Scientist: The target is bacterial large ribosomal subunit protein bL21: MYAIIKTGGKQYRVEENAIIEIEQLSAGKGDEVRLDVMLLGTDEGVKIGTPLVQGAQVIGKVLDHFRGEKINGFTYKSKKNIQRHFGHRQSLSRVKIEKIEVGK

The starting nanobody, numbered sequentially, is: DVQLVESGGGLVQAGGSLRLSCAASGFTFSFNNMYWGRQAPGKGREWVSGIDADGDDTAYASSVKGRFTISRDNAKNTLYLQMNNLKPEDTALYYCAKKVYYISAGGSEREVVYWGQGTQVTVSS

The two are predicted to dock like this:
Amino acid sequence: MYAIIKTGGKQYRVEENAIIEIEQLSAGKGDEVRLDVMLLGTDEGVKIGTPLVQGAQVIGKVLDHFRGEKINGFTYKSKKNIQRHFGHRQSLSRVKIEKIEVGK
Amino acid sequence: DVQLVESGGGLVQAGGSLRLSCAASGFTFSFNNMYWGRQAPGKGREWVSGIDADGDDTAYASSVKGRFTISRDNAKNTLYLQMNNLKPEDTALYYCAKKVYYISAGGSEREVVYWGQGTQVTVSS
């Protein structure tokens, strides 16, 4: 069983126990997050939300927050140090998918 | 539905001890951080203590550190607060709590705190 969720302008296909890296959340490490389901794929078929699948939620836990690669100093464009040391600062949260709940 | 049911409150003399319990249901207890809060008469609700899902990481408000111990039994879905050396200023309604963050498809976040009904602790001089 899988779900399609959307957050931070991106869609994610998730299954139970998946780990995803999404735009940083306000939730702290270990806190529960619940995400709306746009599409639910089961052995019995696909439920497509209009826009959301009613009664369905993706339940996850925040594992940590992290940044993308850090730029140390400036990207001084001399050939020797610029190319590999250029980091991106994107604030991200790592979320483990604990459960895909389907409503009754 | 999340349900949190506190117990173990009562009347106790200053310097005494109480152990609070919180029975949890309607969610996977062992995956969740848990919290104790309290509300003294005429005051706002304040956080007292928190514990991570595994029980390894704990936090305490400065006013209770060294006197209160938070713990959990994940096999029994139960949160505990051992309160020692109680003082009159600890008199409050004590609540078990769970935090949930709802994330909309648009990326909006909404924090919801699920509170129990509370158990009264009264510390007399």
């Amino acid at each position: 069983m899988y779900a399609i969720i959307k957050t931070g302008g991106k869609q994610y296909r998730v299954e139970e126990n998946a780990i995803i890296e999404i735009e940083q959340l306000s939730a702290g490490k270990g806190d529960e997050v619940r995400l709306d389901v746009m599409l639910l794929g089961t052995d019995e078929g696909v439920k497509i939300g209009t826009p959301l699948v009613q009664g369905a939620q993706v339940i996850g836990k925040v594992l940590d927050h992290f940044r993308g690669e850090k730029i140390n100093g400036f990207t001084y464009k001399s050939k020797k140090n610029i190319q590999r040391h250029f980091g991106h600062r994107q604030s991200l949260s790592r979320v483990k998918i604990e459960k895909i709940e389907v409503g009754k | 539905d999340v349900q949190l049911v506190e117990s173990g409150g009562g009347l106790v003399q200053a310097g005494g001890s109480l152990r609070l319990s919180c029975a949890a249901s309607g969610f996977t207890f062992s995956f969740n951080n848990m919290y104790w809060g309290r509300q003294a008469p005429g005051k706002g609700r304040e956080w007292v203590s928190g514990i991570d899902a595994d029980g390894d990481d704990t936090a305490y408000a400065s006013s209770v550190k060294g006197r209160f111990t938070i713990s959990r039994d994940n096999a029994k879905n139960t949160l505990y607060l051992q309160m020692n050396n109680l003082k009159p200023e600890d008199t409050a309604l004590y609540y078990c709590a769970k935090k949930v963050y709802y994330i909309s498809a648009g990326g909006s976040e909404r924090e919801v705190v699920y509170w129990g009904q509370g158990t009264q602790v009264t510390v007399s001089s």

Colleague: All structures and binding effects here are computed estimates, untested by experiment.

Scientist: Is the nanobody mutant Y101D with S104K beneficial, detrimental or neutral?

Colleague: Strongly detrimental, by prediction. In the binder's CDR3, Tyr101 rests against target Ala27 and Asp31 and forms backbone hydrogen bonds with target Glu32 and Arg34, while binder Ser104 only grazes the surface. The mutant has no reliable pose. Aspartate may be repelled by that acidic stretch, but neither replacement is isolated. The start remains our baseline.

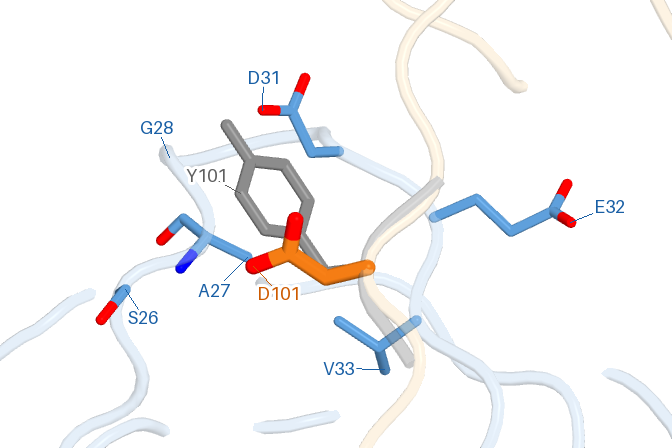
Y101D is shown near target Ala27, Asp31 and Glu32, with the old side chain gray, the new one orange and target residues blue. Only one of the repeated predictions is pictured each time, with dashes for its possible hydrogen bonds; the text follows the consensus of the predictions, so the two can differ.

Scientist: Would swapping the baseline for K98H with A105W improve our hit?

Colleague: No, it's predicted to be a lateral change. Binder Lys98's salt bridge to target Glu32 disappears, while the new Trp105 reaches target Pro51 and Leu52 and makes a backbone hydrogen bond to target Asp36. The loss and gain may cancel.

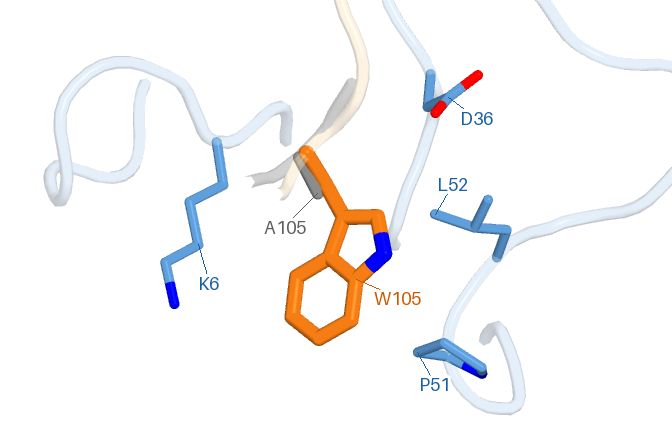
A105W is shown with target Asp36, Pro51 and Leu52.

Scientist: I only have budget for mutants that improve binding. Does Y101F qualify?

Colleague: It doesn't; predicted binding is flat. Phenylalanine keeps the backbone bonds and the contacts with target Ala27 and Asp31, so the tyrosine hydroxyl seems dispensable.

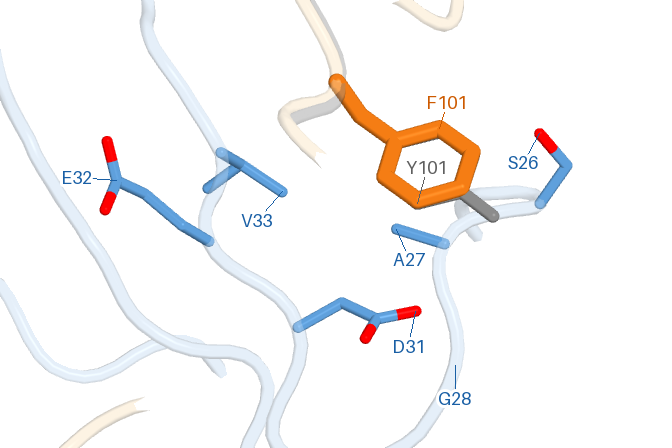
Y101F is shown with target Ala27, Asp31 and Glu32.

Scientist: Would I103L with A105G be expected to raise or lower binding?

Colleague: Lower it, most likely. Binder Ile103 sits against the hydrophobic target residues Leu25 and Leu35. Leucine keeps both and adds target Val33, while binder Gly105 loses only a faint touch on target Asp36. These contacts don't explain the decline.

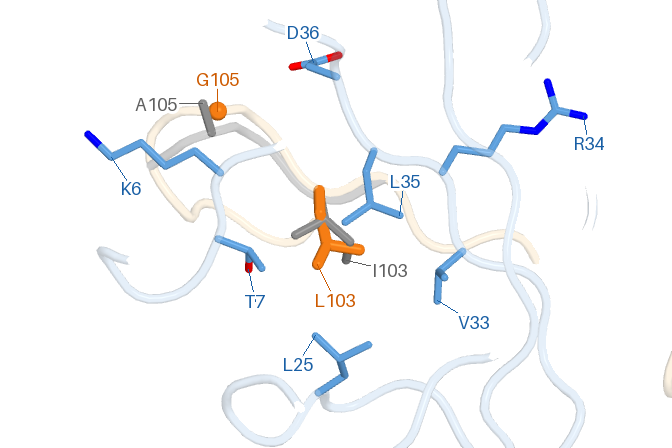
I103L and A105G are shown with target Leu25, Val33, Leu35 and Asp36.

Scientist: Is V100R with Y102Q a tighter or looser binder than the baseline?

Colleague: Much looser, as modelled. Binder Val100 lies against target Glu32 and Arg34, and binder Tyr102 against that same arginine. The mutant can't be placed with confidence. Adding positive charge beside the arginine while removing its aromatic partner could be responsible.

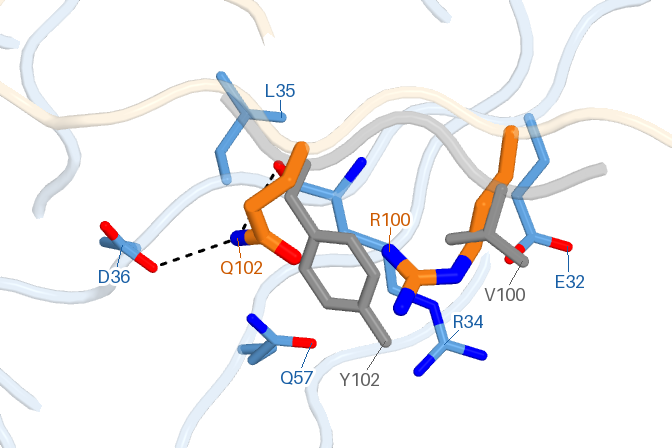
V100R and Y102Q are shown with target Glu32 and Arg34.

Scientist: Here's a claim: I103R with E109Q binds better than the baseline. Agree or disagree?

Colleague: Disagree; it's predicted to bind far worse, and no dependable pose emerges. Arginine brings charge to the spot facing target Leu25 and Leu35, probably a poor match. Glutamine may also alter the hydrogen bonds from Glu109, in the binder's CDR3, to target Ser26.

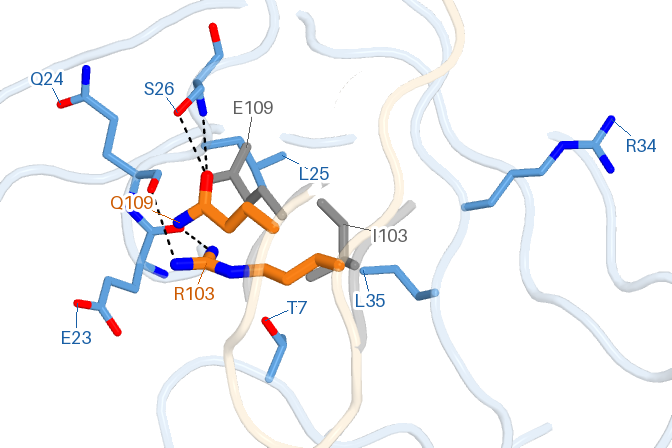
I103R and E109Q are shown with target Leu25, Ser26 and Leu35.

Scientist: Choose a label for I103L with E109Y: beneficial, detrimental or neutral.

Colleague: Detrimental, in the prediction. The pose is uncertain, so the new contacts are unknown. A bulky tyrosine might disturb the bonds to target Ser26, though I103L now appears in two losing mutants and may contribute.

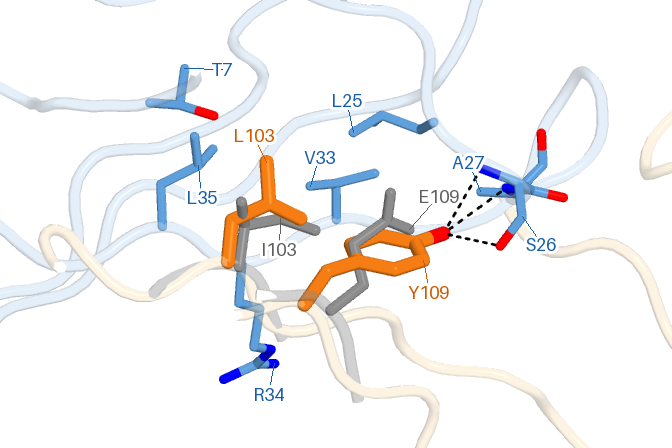
I103L and E109Y are shown with target Leu25, Ser26 and Leu35.

Scientist: Would moving to Y101L with A105L improve our hit?

Colleague: Yes, a predicted improvement, and it becomes the baseline. Binder Leu101 keeps its backbone bonds and target Ala27, trading target Asp31 for Val33. Where alanine hardly reaches, binder Leu105 meets target Asp36, Met38, Pro51 and Leu52. Binder Ile103 gains a backbone bond to target Asp36, though binder Glu109 loses some packing. Covering the largely hydrophobic patch around target Leu52 plausibly helps, but the credit belongs to the pair.

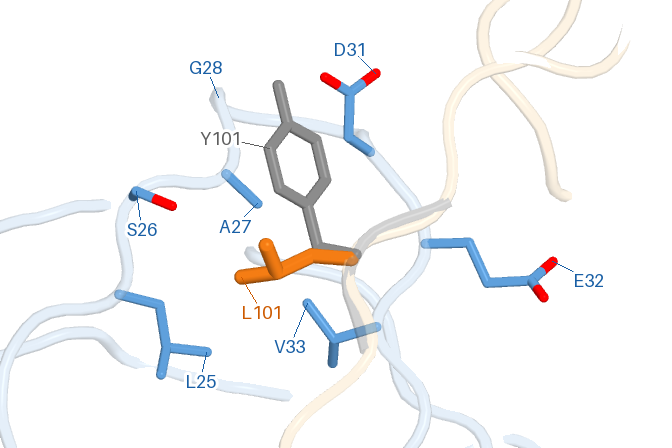
Y101L is shown with target Ala27, Asp31 and Val33.

Scientist: Does L101G with S104Y qualify for my budget?

Colleague: It doesn't; computed binding goes down. Glycine keeps the backbone bonds but has no side chain to offer target Ala27 and Val33, and may loosen the loop. Binder Tyr104, like serine, only skims target Lys6 and Asp36. Elsewhere, binder Phe31 loses contact with target Glu98.

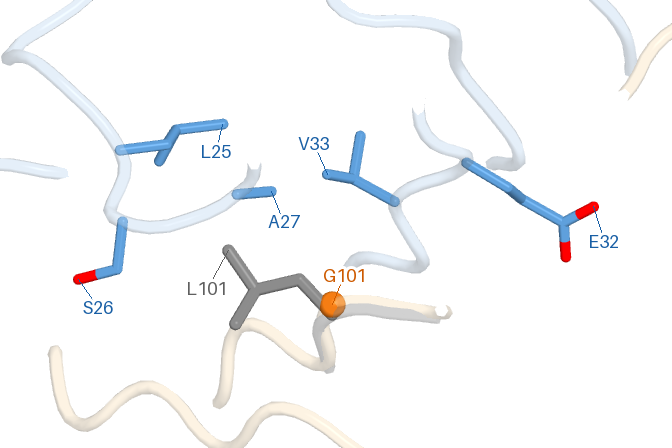
L101G is shown with target Ala27 and Val33.

Scientist: Should F31H with A53S raise or lower binding?

Colleague: Raise it, the predictions say, so both replacements join the baseline. In the binder's CDR1, Phe31 leans on target Glu98, whereas histidine only brushes it. In CDR2, the new Ser53 turns a faint contact with target Lys61 into a hydrogen bond. Polar groups may suit this charged patch, although their separate effects are unknown.

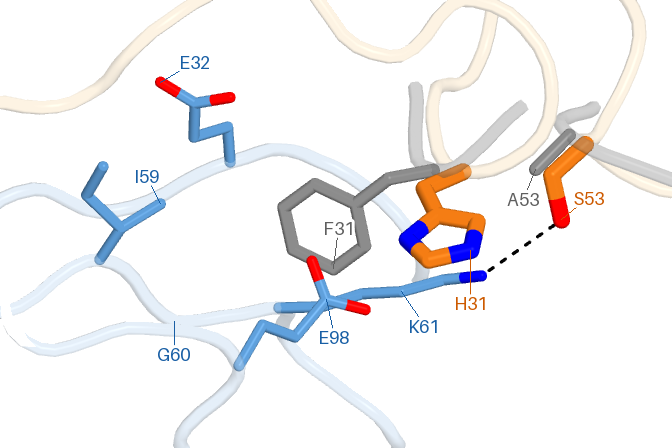
F31H and A53S are shown with target Lys61 and Glu98.

Scientist: Is the Y35N mutant tighter or looser?

Colleague: Looser, by prediction. Tyr35 in the binder's CDR1 hydrogen bonds to target Asp31. Asparagine makes no lasting contact, presumably because it is too short to span the gap.

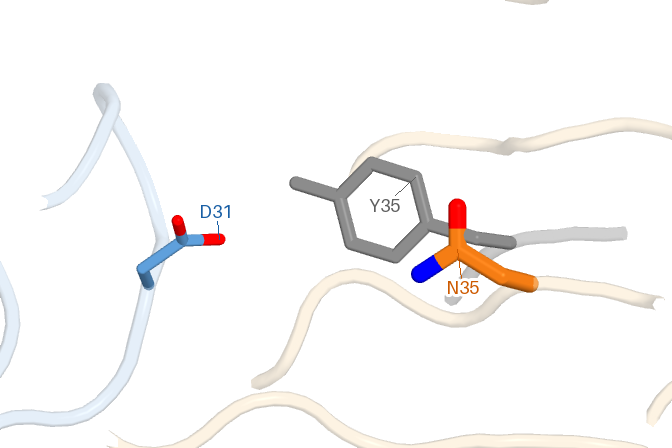
Y35N is shown with target Asp31.

Scientist: Suppose I claim G106S binds better than the baseline. Do you agree?

Colleague: I disagree; modelled binding is about equal. Neither glycine nor serine at this CDR3 position engages the target consistently, so the added hydroxyl seems to have little to do.

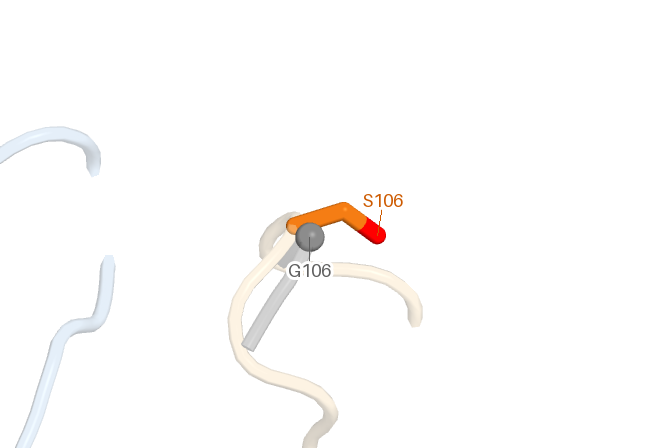
G106S is shown with no target residue close enough to draw.

Scientist: Which label fits H31G with L101V: beneficial, detrimental or neutral?

Colleague: Detrimental, with a large predicted drop. Binder Gly31 gives up a light touch on target Glu98, and binder Val101 retains target Ala27 and the backbone bonds. Such small contact changes don't account for so large a loss.

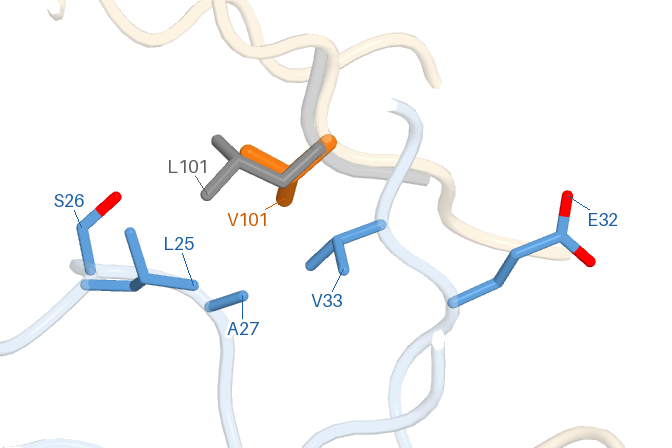
L101V is shown with target Ala27, Glu32 and Val33.

Scientist: Would trading the baseline for N32F improve our hit?

Colleague: Yes, it's expected to, and this is the new baseline. Asn32 in the binder's CDR1 scarcely meets target Glu32, whereas phenylalanine settles against target Glu32, Lys61 and Glu98. Those charged side chains have nonpolar stems that a ring can plausibly cover. Backbone hydrogen bonds also appear from binder His31 to target Lys61 and from binder Asn33 to target Gly30.

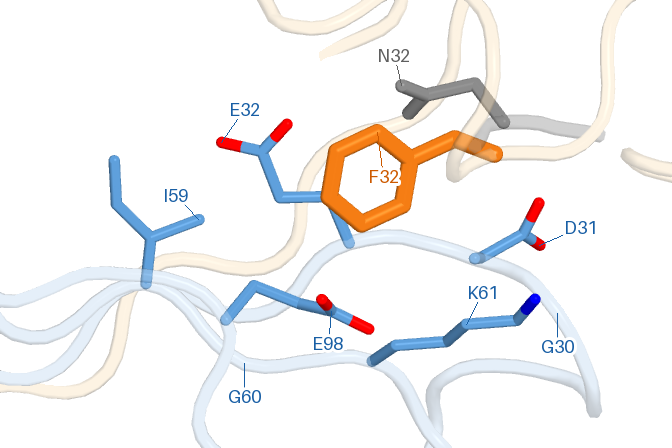
N32F is shown with target Glu32, Lys61 and Glu98.

Scientist: Does F32N with L101Y earn a place in my budget?

Colleague: It doesn't; predicted binding falls sharply. Binder Asn32 loses the ring's packing, and the neighbouring backbone bonds to target Lys61 and Gly30 vanish. Binder Tyr101 regains target Asp31. Given the result for N32F alone, losing the ring probably explains part of the fall.

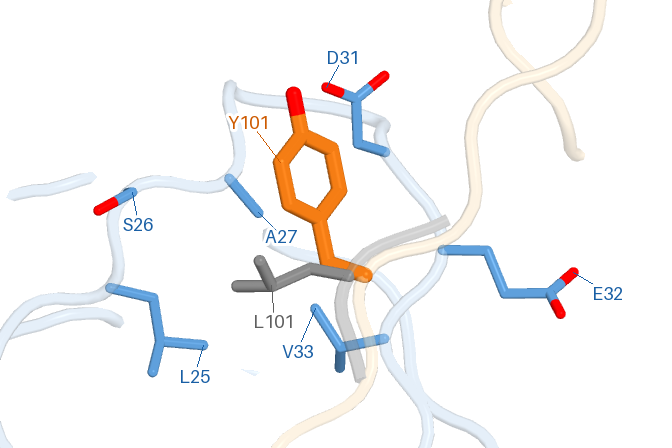
L101Y is shown with target Ala27, Asp31 and Glu32.

Scientist: Would you expect F32K with E109L to raise or lower binding?

Colleague: I'd expect it to lower binding greatly. The mutant has no trustworthy pose. Lysine replaces the ring with a positive charge near target Lys61, and leucine's side chain cannot hydrogen bond to target Ser26. Either could be costly.

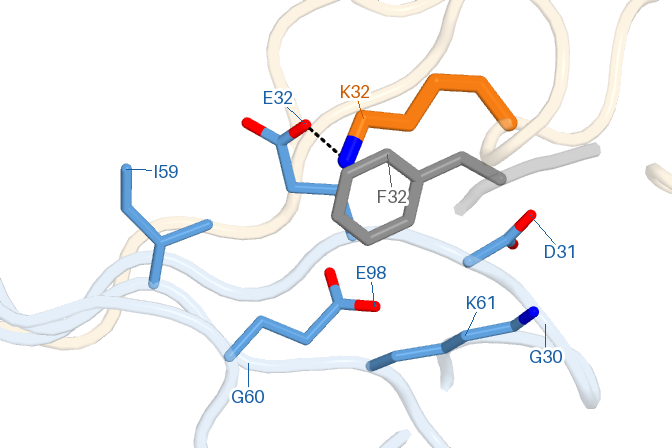
F32K is shown with target Glu32, Lys61 and Glu98.

Scientist: Is F32Y with L101F tighter or looser than the baseline?

Colleague: Neither; computed affinity is about the same, so the baseline stays. Binder Tyr32 keeps target Glu32 and Lys61 but not Glu98, while binder Phe101 keeps target Ala27 and adds Asp31. The two rings seem tolerated together.

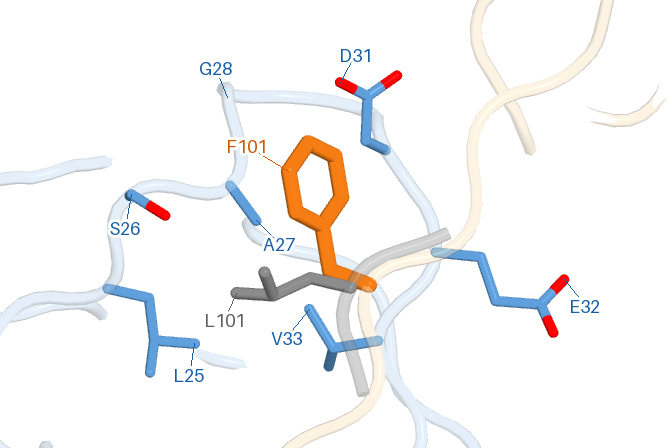
L101F is shown with target Ala27, Asp31 and Glu32.

Scientist: Which design comes out best overall?

Colleague: The one carrying F31H, N32F, A53S, Y101L and A105L. It is predicted to bind far better than the start, with a confidently modelled interface. Its sequence is: DVQLVESGGGLVQAGGSLRLSCAASGFTFSHFNMYWGRQAPGKGREWVSGIDSDGDDTAYASSVKGRFTISRDNAKNTLYLQMNNLKPEDTALYYCAKKVLYISLGGSEREVVYWGQGTQVTVSS

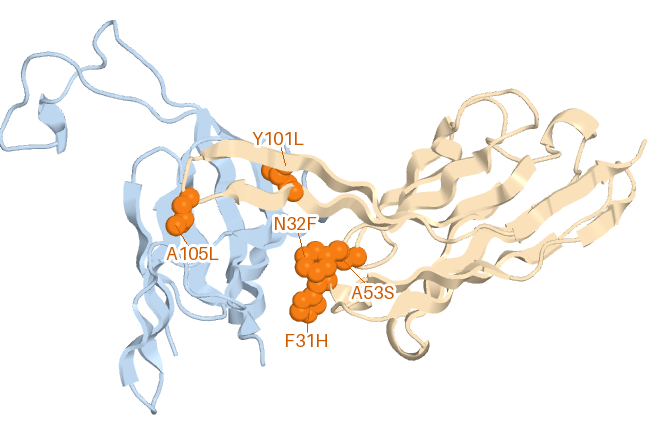
The final complex is shown with the target pale blue, the binder pale orange and side chains that differ from the start as orange spheres.

Scientist: What does this target want from a binder?

Colleague: The predictions favor a CDR3 that pairs its backbone with the target strand at Glu32, Arg34 and Asp36, supported by hydrophobic side chains. That means leucine or an aromatic ring at binder position 101 against target Ala27, binder Ile103 against target Leu25, Val33 and Leu35, and binder Leu105 over target Met38, Pro51 and Leu52. Binder Val100 and Tyr102 cover target Arg34.

In the binder's CDR1, they favor an aromatic ring at position 32 against target Glu32 and Lys61, and Tyr35 reaching target Asp31. Single replacements support both. The best design also has polar links from binder Ser53 to target Lys61, binder Lys98 to target Glu32, and binder Glu109 to target Ser26.

They disfavor shortening binder Tyr35 to asparagine. Charge at binder positions 32, 100, 101 or 103, glycine or valine at 101, leucine at 103 and loss of Glu109 also look best avoided, though those warnings rest on paired replacements.